Designing a minibinder against glycine cleavage system H protein

A loop lysine, the one that normally carries the lipoyl group, marks the edge of this site on the glycine cleavage system H protein from Pseudomonadota. All structures and binding effects described here are predicted by computer, and none has been measured at the bench.

Target sequence: MNIPENLQYTAEHLWVRPDENGHWLAGITDHAQDLLGDIVYVEAPKPGTRLSAGQPCGLVESVKTGSDLHAPLDGTVTAINEALQITPEEINDRPYDAWIFSFEPEHAPTGLLSAAEYRALLG

Starting binder, 65 residues: SEEERRRRERAEFKERAKIRLRNEIKYVARKYKKGDLNFDEAIEVLRMLMARLLRVIEEFERRNQ

Structure prediction before any mutation:
Amino acid sequence: MNIPENLQYTAEHLWVRPDENGHWLAGITDHAQDLLGDIVYVEAPKPGTRLSAGQPCGLVESVKTGSDLHAPLDGTVTAINEALQITPEEINDRPYDAWIFSFEPEHAPTGLLSAAEYRALLG
Amino acid sequence: SEEERRRRERAEFKERAKIRLRNEIKYVARKYKKGDLNFDEAIEVLRMLMARLLRVIEEFERRNQ
Repeated sequence: MNIPENLQYTAEHLWVRPDENGHWLAGITDHAQDLLGDIVYVEAPKPGTRLSAGQPCGLVESVKTGSDLHAPLDGTVTAINEALQITPEEINDRPYDAWIFSFEPEHAPTGLLSAAEYRALLG
Repeated sequence: SEEERRRRERAEFKERAKIRLRNEIKYVARKYKKGDLNFDEAIEVLRMLMARLLRVIEEFERRNQ
């Protein structure tokens, strides 16, 4: 199971990291994509949408099932990864490169898990 | 206005439904071509995915009149 040390995580199986512009990228973990199976549809939150930490903000669907995306932090969505509308299977193949949306945190991020903490959560 | 919002939401839903359908068809076609699904399996997966999409459409119509 791949859990990169340079990312931060949520209990709802998202990873996040800052980019060079101060925006943050979000996607789902290798664990989450493995549980879901082959992904066929992604509904990212639209740019401009306000995020409330822990609240549903989008959807990922596999052949087997669907799962809500839960906002990792309070903030505002800045962009979506439009490539995932065409090739959502990139989430299965390269989950840590397949960012789903970017956002601007409202405050300094708190409550995120380190890789070690996320690994411990998985047991 | 509220009427403009409802029209926009419906248009956006229709676009998302088209994208979902395209991706589901692509998935089944790819798996069949690779040999991961045989003919009967491909047909059944398509039927299952289409049934799910129809439920999504019906739920949208129920919530939005």

That lysine is the target's Lys64. Next to it, the target presents Val63, Val40 and Tyr41 among the acidic side chains of Asp38, Glu43 and Glu61, while its helical stretch from Gln85 to Glu89 forms another part of the site. The binder's first helix supplies most of the contacts, and its second reaches the Val63 loop. Each design mutates the current lead, initially the starting binder.

Arg16→Asn/Tyr27→Met is predicted to be strongly deleterious. Both positions are in the first helix, where Arg16 forms a salt bridge with target Glu43, and Tyr27 hydrogen-bonds to target Asp38 while lying against Val40 and Val63. Asparagine lacks the charge, and methionine lacks the ring and hydroxyl. The mutant cannot be placed reliably on the target, and either loss could be responsible.

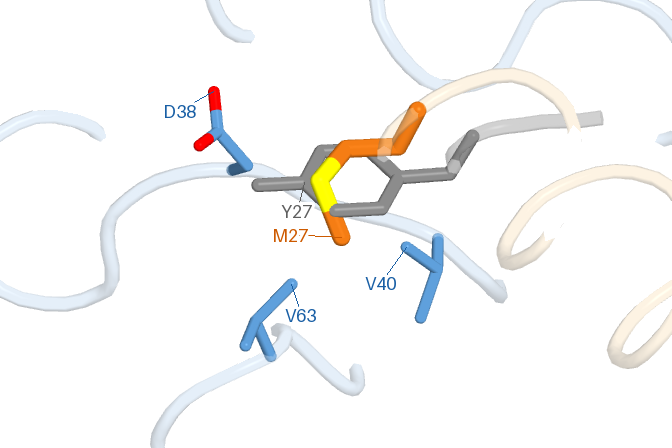
Tyr27→Met near target Asp38, Val40 and Val63, with the old side chain in gray, the new one in orange and target residues in blue. These views use one predicted model apiece and draw its polar contacts as dashes; the discussion ignores those that don't recur across predictions.

For Arg20→Tyr, the prediction is strongly deleterious. This first-helix arginine rests against target Tyr41 and pairs with target Glu61. No dependable complex emerges with tyrosine, which suggests that an aromatic ring cannot stand in for a flexible, positively charged side chain here.

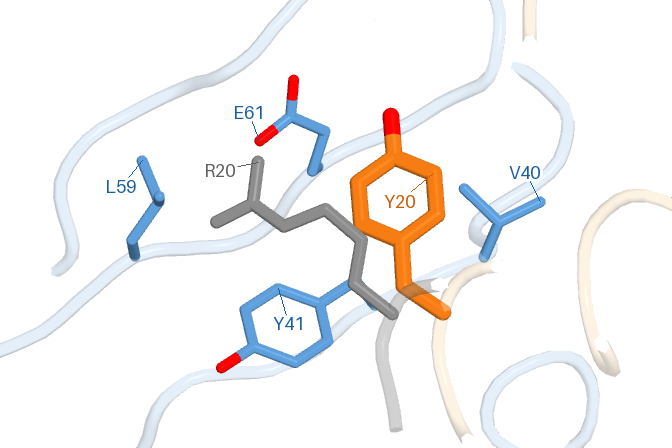
Arg20→Tyr with target Val40, Tyr41, Leu59 and Glu61.

Arg47→Glu, in the second helix, is predicted to be neutral. Neither side chain keeps a contact with the target, which probably explains why reversing the charge matters so little. The mutation is not kept.

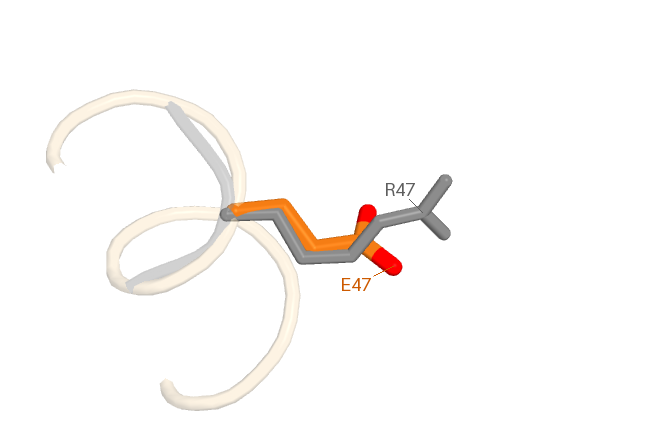
Arg47→Glu, with no target residue near enough to draw.

Lys14→Glu/Arg47→Glu also comes out neutral in the prediction. Position 14 belongs to the first helix but, like 47, does not engage the target before or after. Even with an acidic site, extra negative charge seems tolerable away from the interface.

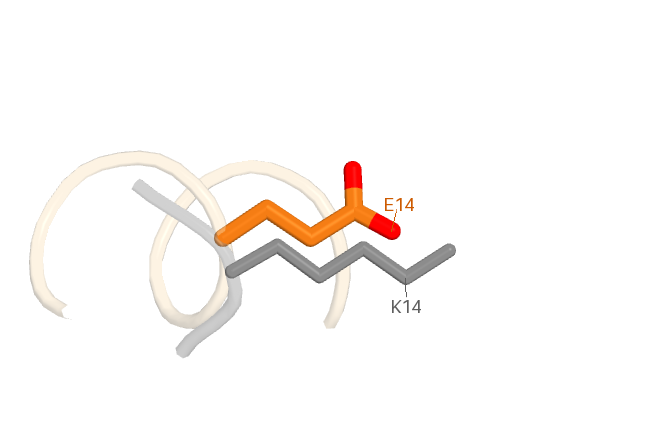
Lys14→Glu from the double mutant, with no target residue in drawing range.

Lys14→Glu alone is predicted to make no real difference, as expected from the pair and from the lack of contacts. The starting binder remains the current lead.

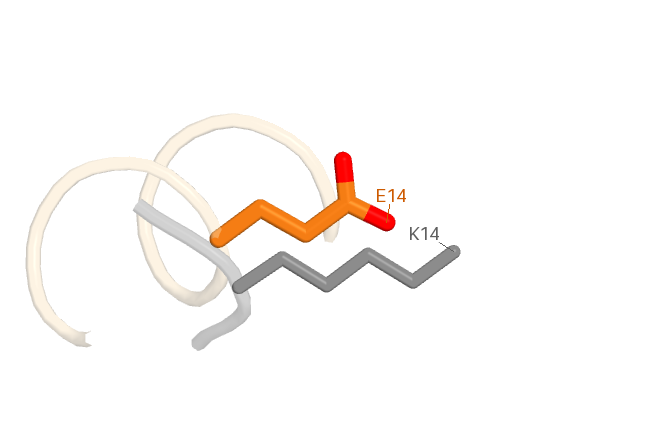
Lys14→Glu as a single mutation, with no target residue close enough to show.

Ile19→Val/Lys26→Ser is predicted to be deleterious. These first-helix residues meet the target's helical stretch, Ile19 lying against its Gln85 and Lys26 hydrogen-bonding to its backbone at Ile86. Both replacements are shorter and may fail to reach, but the mutant has no trustworthy bound model and the two effects cannot be separated.

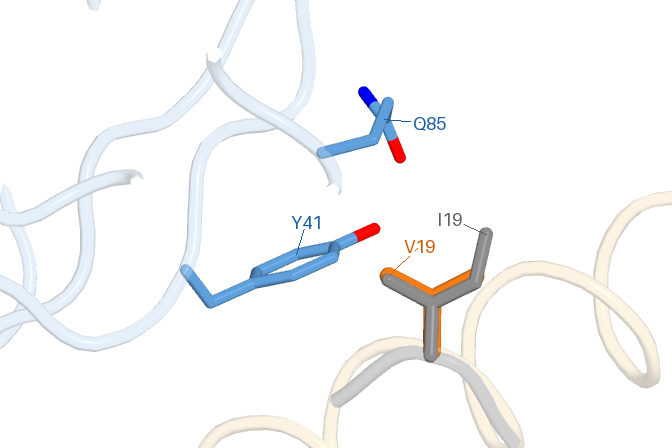
Ile19→Val beside target Tyr41 and Gln85.

Arg52→Thr has a strongly deleterious predicted effect. From the second helix, Arg52 makes a salt bridge to target Glu61 and a hydrogen bond to the target backbone at Ser62. Threonine is uncharged and probably too short to span that gap, and no convincing binding arrangement is found.

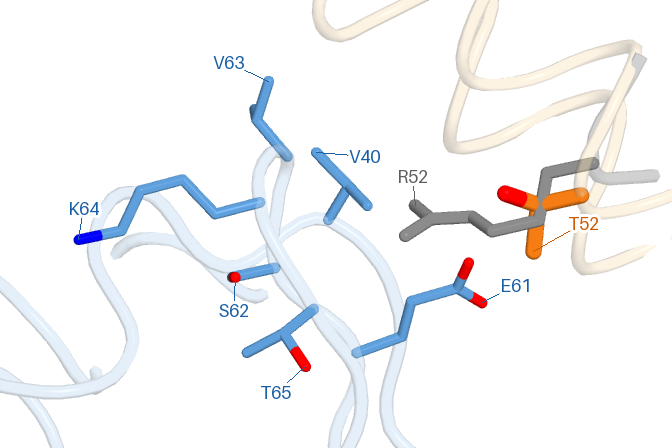
Arg52→Thr with target Val40 and the stretch from Glu61 to Thr65.

Val45→Trp is predicted to be severely deleterious. The second-helix valine only grazes target Val63, so lost contacts hardly explain why the mutant has no reliable placement. A plausible reading is that the bulky indole crowds the target loop or disturbs the binder's own helix packing.

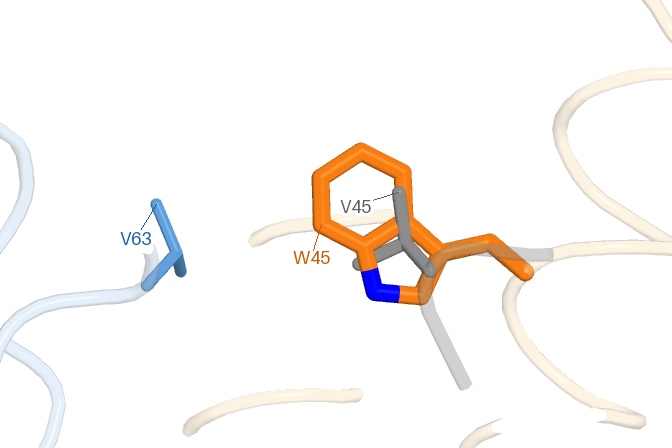
Val45→Trp next to target Val63.

With Glu12→Met/Lys26→Leu, the computed effect is strongly deleterious. In the current lead, Glu12 pairs with target Lys46, and Lys26 bonds to the backbone of target Ile86. Hydrophobic side chains can make neither interaction, though with the bound structure uncertain, the blame cannot be pinned on one mutation.

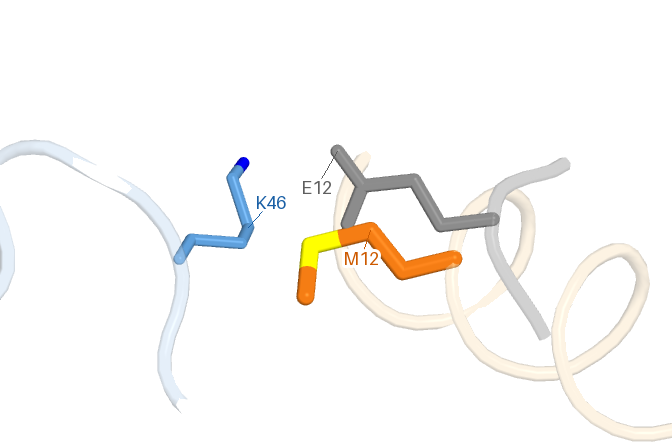
Glu12→Met near target Lys46.

Arg20→Gln is predicted to be strongly deleterious, and it gives no dependable complex. Glutamine is flexible and polar, but it is shorter than arginine and cannot form a salt bridge with target Glu61. Taken with the tyrosine result, this points to a need for arginine's charge, its reach along target Tyr41, or both.

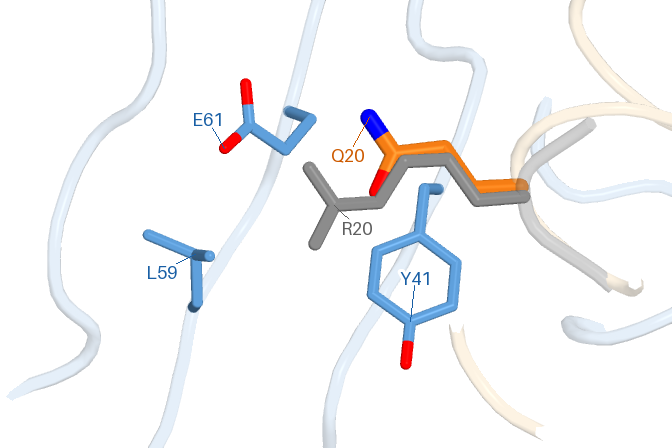
Arg20→Gln with target Tyr41, Leu59 and Glu61.

Glu24→Asn is predicted to be beneficial. The first-helix glutamate sits against target Val40, but this puts its negative charge close to target Glu61. Asparagine only brushes that valine, so relief of charge repulsion is the likely benefit. Elsewhere, binder Ile19 picks up a contact with target Tyr41, and binder Arg52 adds a hydrogen bond to the backbone of target Val63. This design becomes the current lead.

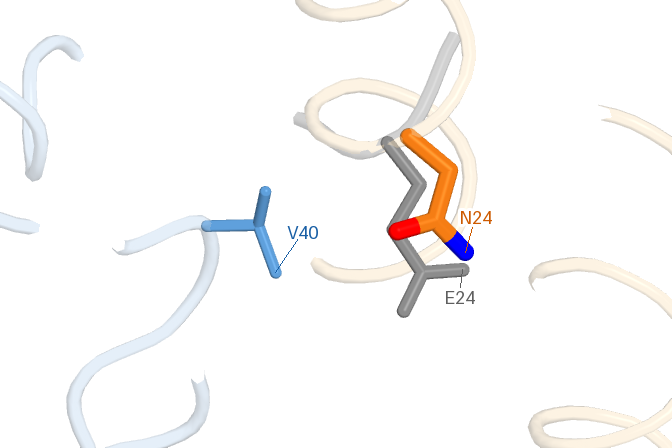
Glu24→Asn beside target Val40.

The prediction for Lys18→Glu/Val56→Thr is beneficial. These positions, one in each helix, make no lasting target contact in either form. Binder Met48 settles against target Val63, as in the starting model, while binder Arg52 loses its salt bridge to target Glu61. Those shifts do not clearly explain the gain, and neither mutation can be credited alone. Both are carried forward.

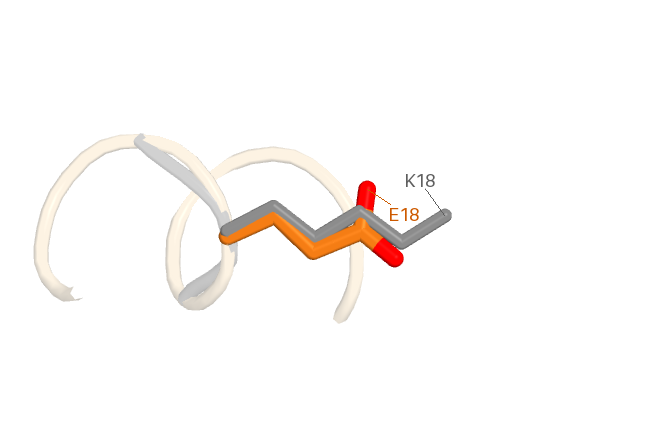
Lys18→Glu, with no target residue near enough to appear.

Asp36→Glu, in the loop between the binder's helices, is predicted to be neutral. The charge is preserved and neither residue holds on to the target. A salt bridge from binder Arg30 to target Glu89, also seen in the starting model, reappears without evident benefit, and the current lead stays.

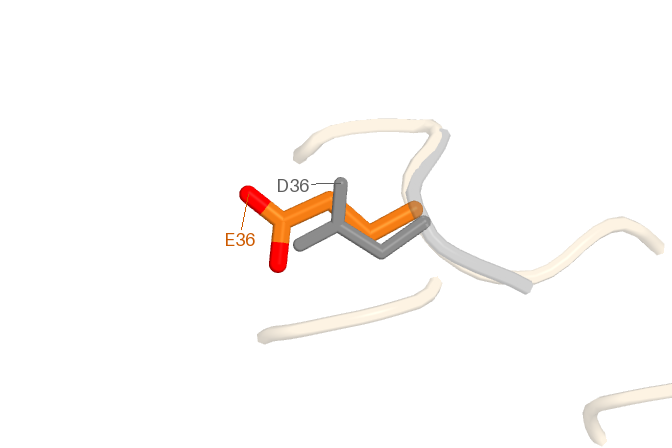
Asp36→Glu, with the target too distant to draw.

Asn24→Tyr has a beneficial predicted effect. Where asparagine scarcely reached target Val40, the ring lies against both Val40 and Glu61, and the tyrosine hydrogen-bonds to that glutamate. Binder Arg52 also rests on target Glu61 and regains its salt bridge. Tyrosine appears to restore the packing of the original Glu24 while replacing a repelling charge with a hydrogen-bond donor. This is now the current lead.

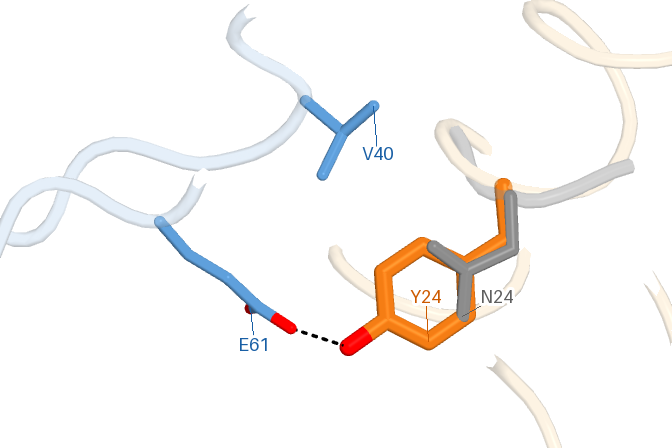
Asn24→Tyr with target Val40 and Glu61.

Arg20→Phe/Lys26→Thr is predicted to be strongly deleterious. Phenylalanine cannot keep the salt bridge to target Glu61, and threonine probably falls short of the backbone of target Ile86. No reliable bound structure results. This fits the other Arg20 substitutions, although the change at 26 may contribute.

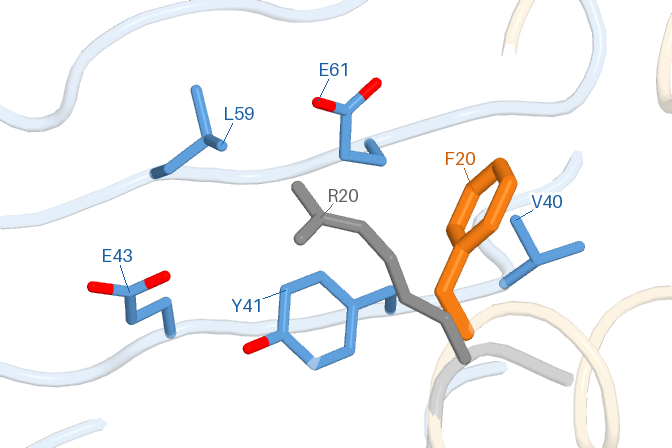
Arg20→Phe among target Val40, Tyr41, Glu43, Leu59 and Glu61.

For Phe39→Leu, in the second helix, the predicted effect is neutral. Neither residue has a persistent target contact, and the smaller hydrophobic side chain seems to serve equally well. It is not adopted.

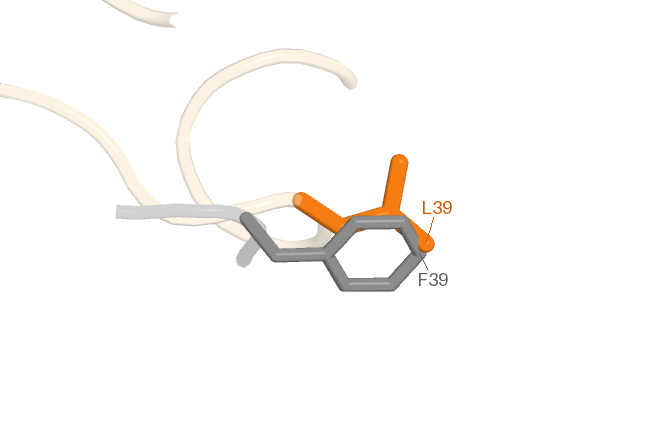
Phe39→Leu, with no target residue within drawing distance.

Arg16→Tyr/Lys26→Val is predicted to be deleterious. Tyr16 gives up arginine's packing and salt bridge with target Glu43 and merely skims target Tyr41 and Lys46. Val26 loses the hydrogen bond to target Ile86, and binder Asn23 no longer rests on target Pro88. The decline plausibly reflects these losses, though each mutation's share is unknown.

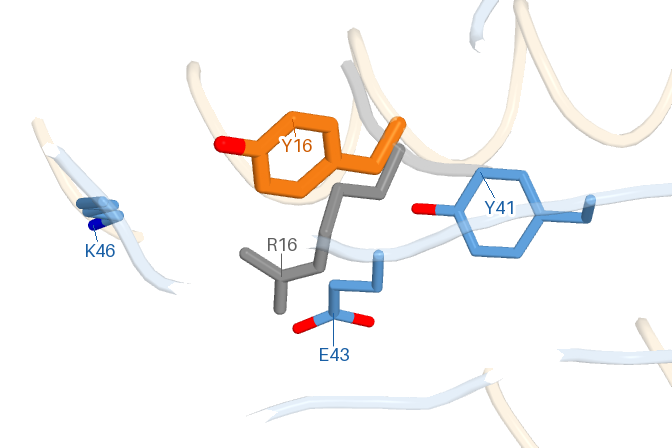
Arg16→Tyr near target Tyr41, Glu43 and Lys46.

Ala29→Leu is predicted to be neutral. Although it lies in the first helix close to interface residues, the larger side chain finds no more lasting contact with the target than alanine does, and it is not kept.

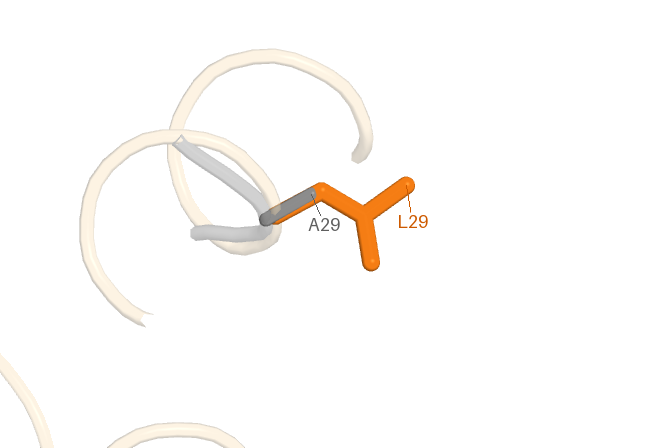
Ala29→Leu, with no target residue close enough to include.

The best design overall is Lys18→Glu/Glu24→Tyr/Val56→Thr relative to the start. It is predicted to bind far better than the starting binder, and its interface is modelled with confidence.

Final sequence: SEEERRRRERAEFKERAEIRLRNYIKYVARKYKKGDLNFDEAIEVLRMLMARLLRTIEEFERRNQ

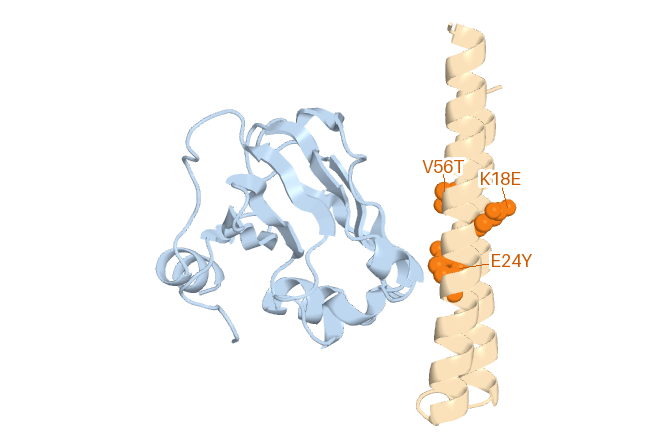
The whole final complex, with the target in pale blue, the binder in pale orange and side chains that differ from the start as orange spheres.

For this target, the predictions favor a binder that surrounds target Glu61 with positive charge and hydrogen-bond donors. That means arginines at binder positions 20 and 52, both supported by single mutations, and an uncharged residue at 24, where tyrosine does best of those tried and also covers target Val40.

Around that center, the favored design matches charges, pairing binder Glu12, Arg16 and Lys31 with target Lys46, Glu43 and Asp38, respectively. Binder Asn23 and Lys26 hydrogen-bond to the target backbone, while binder Ile19, Tyr27 and Met48 cover the target's Tyr41, Val40 and Val63. The evidence for these positions is less direct, since they are mutated only in pairs or not at all.

The predictions disfavor an acid at binder position 24, tryptophan at 45, and trading the long charged interface residues for short, aromatic or aliphatic ones. Positions outside the interface tolerate the changes tried, including charge reversals.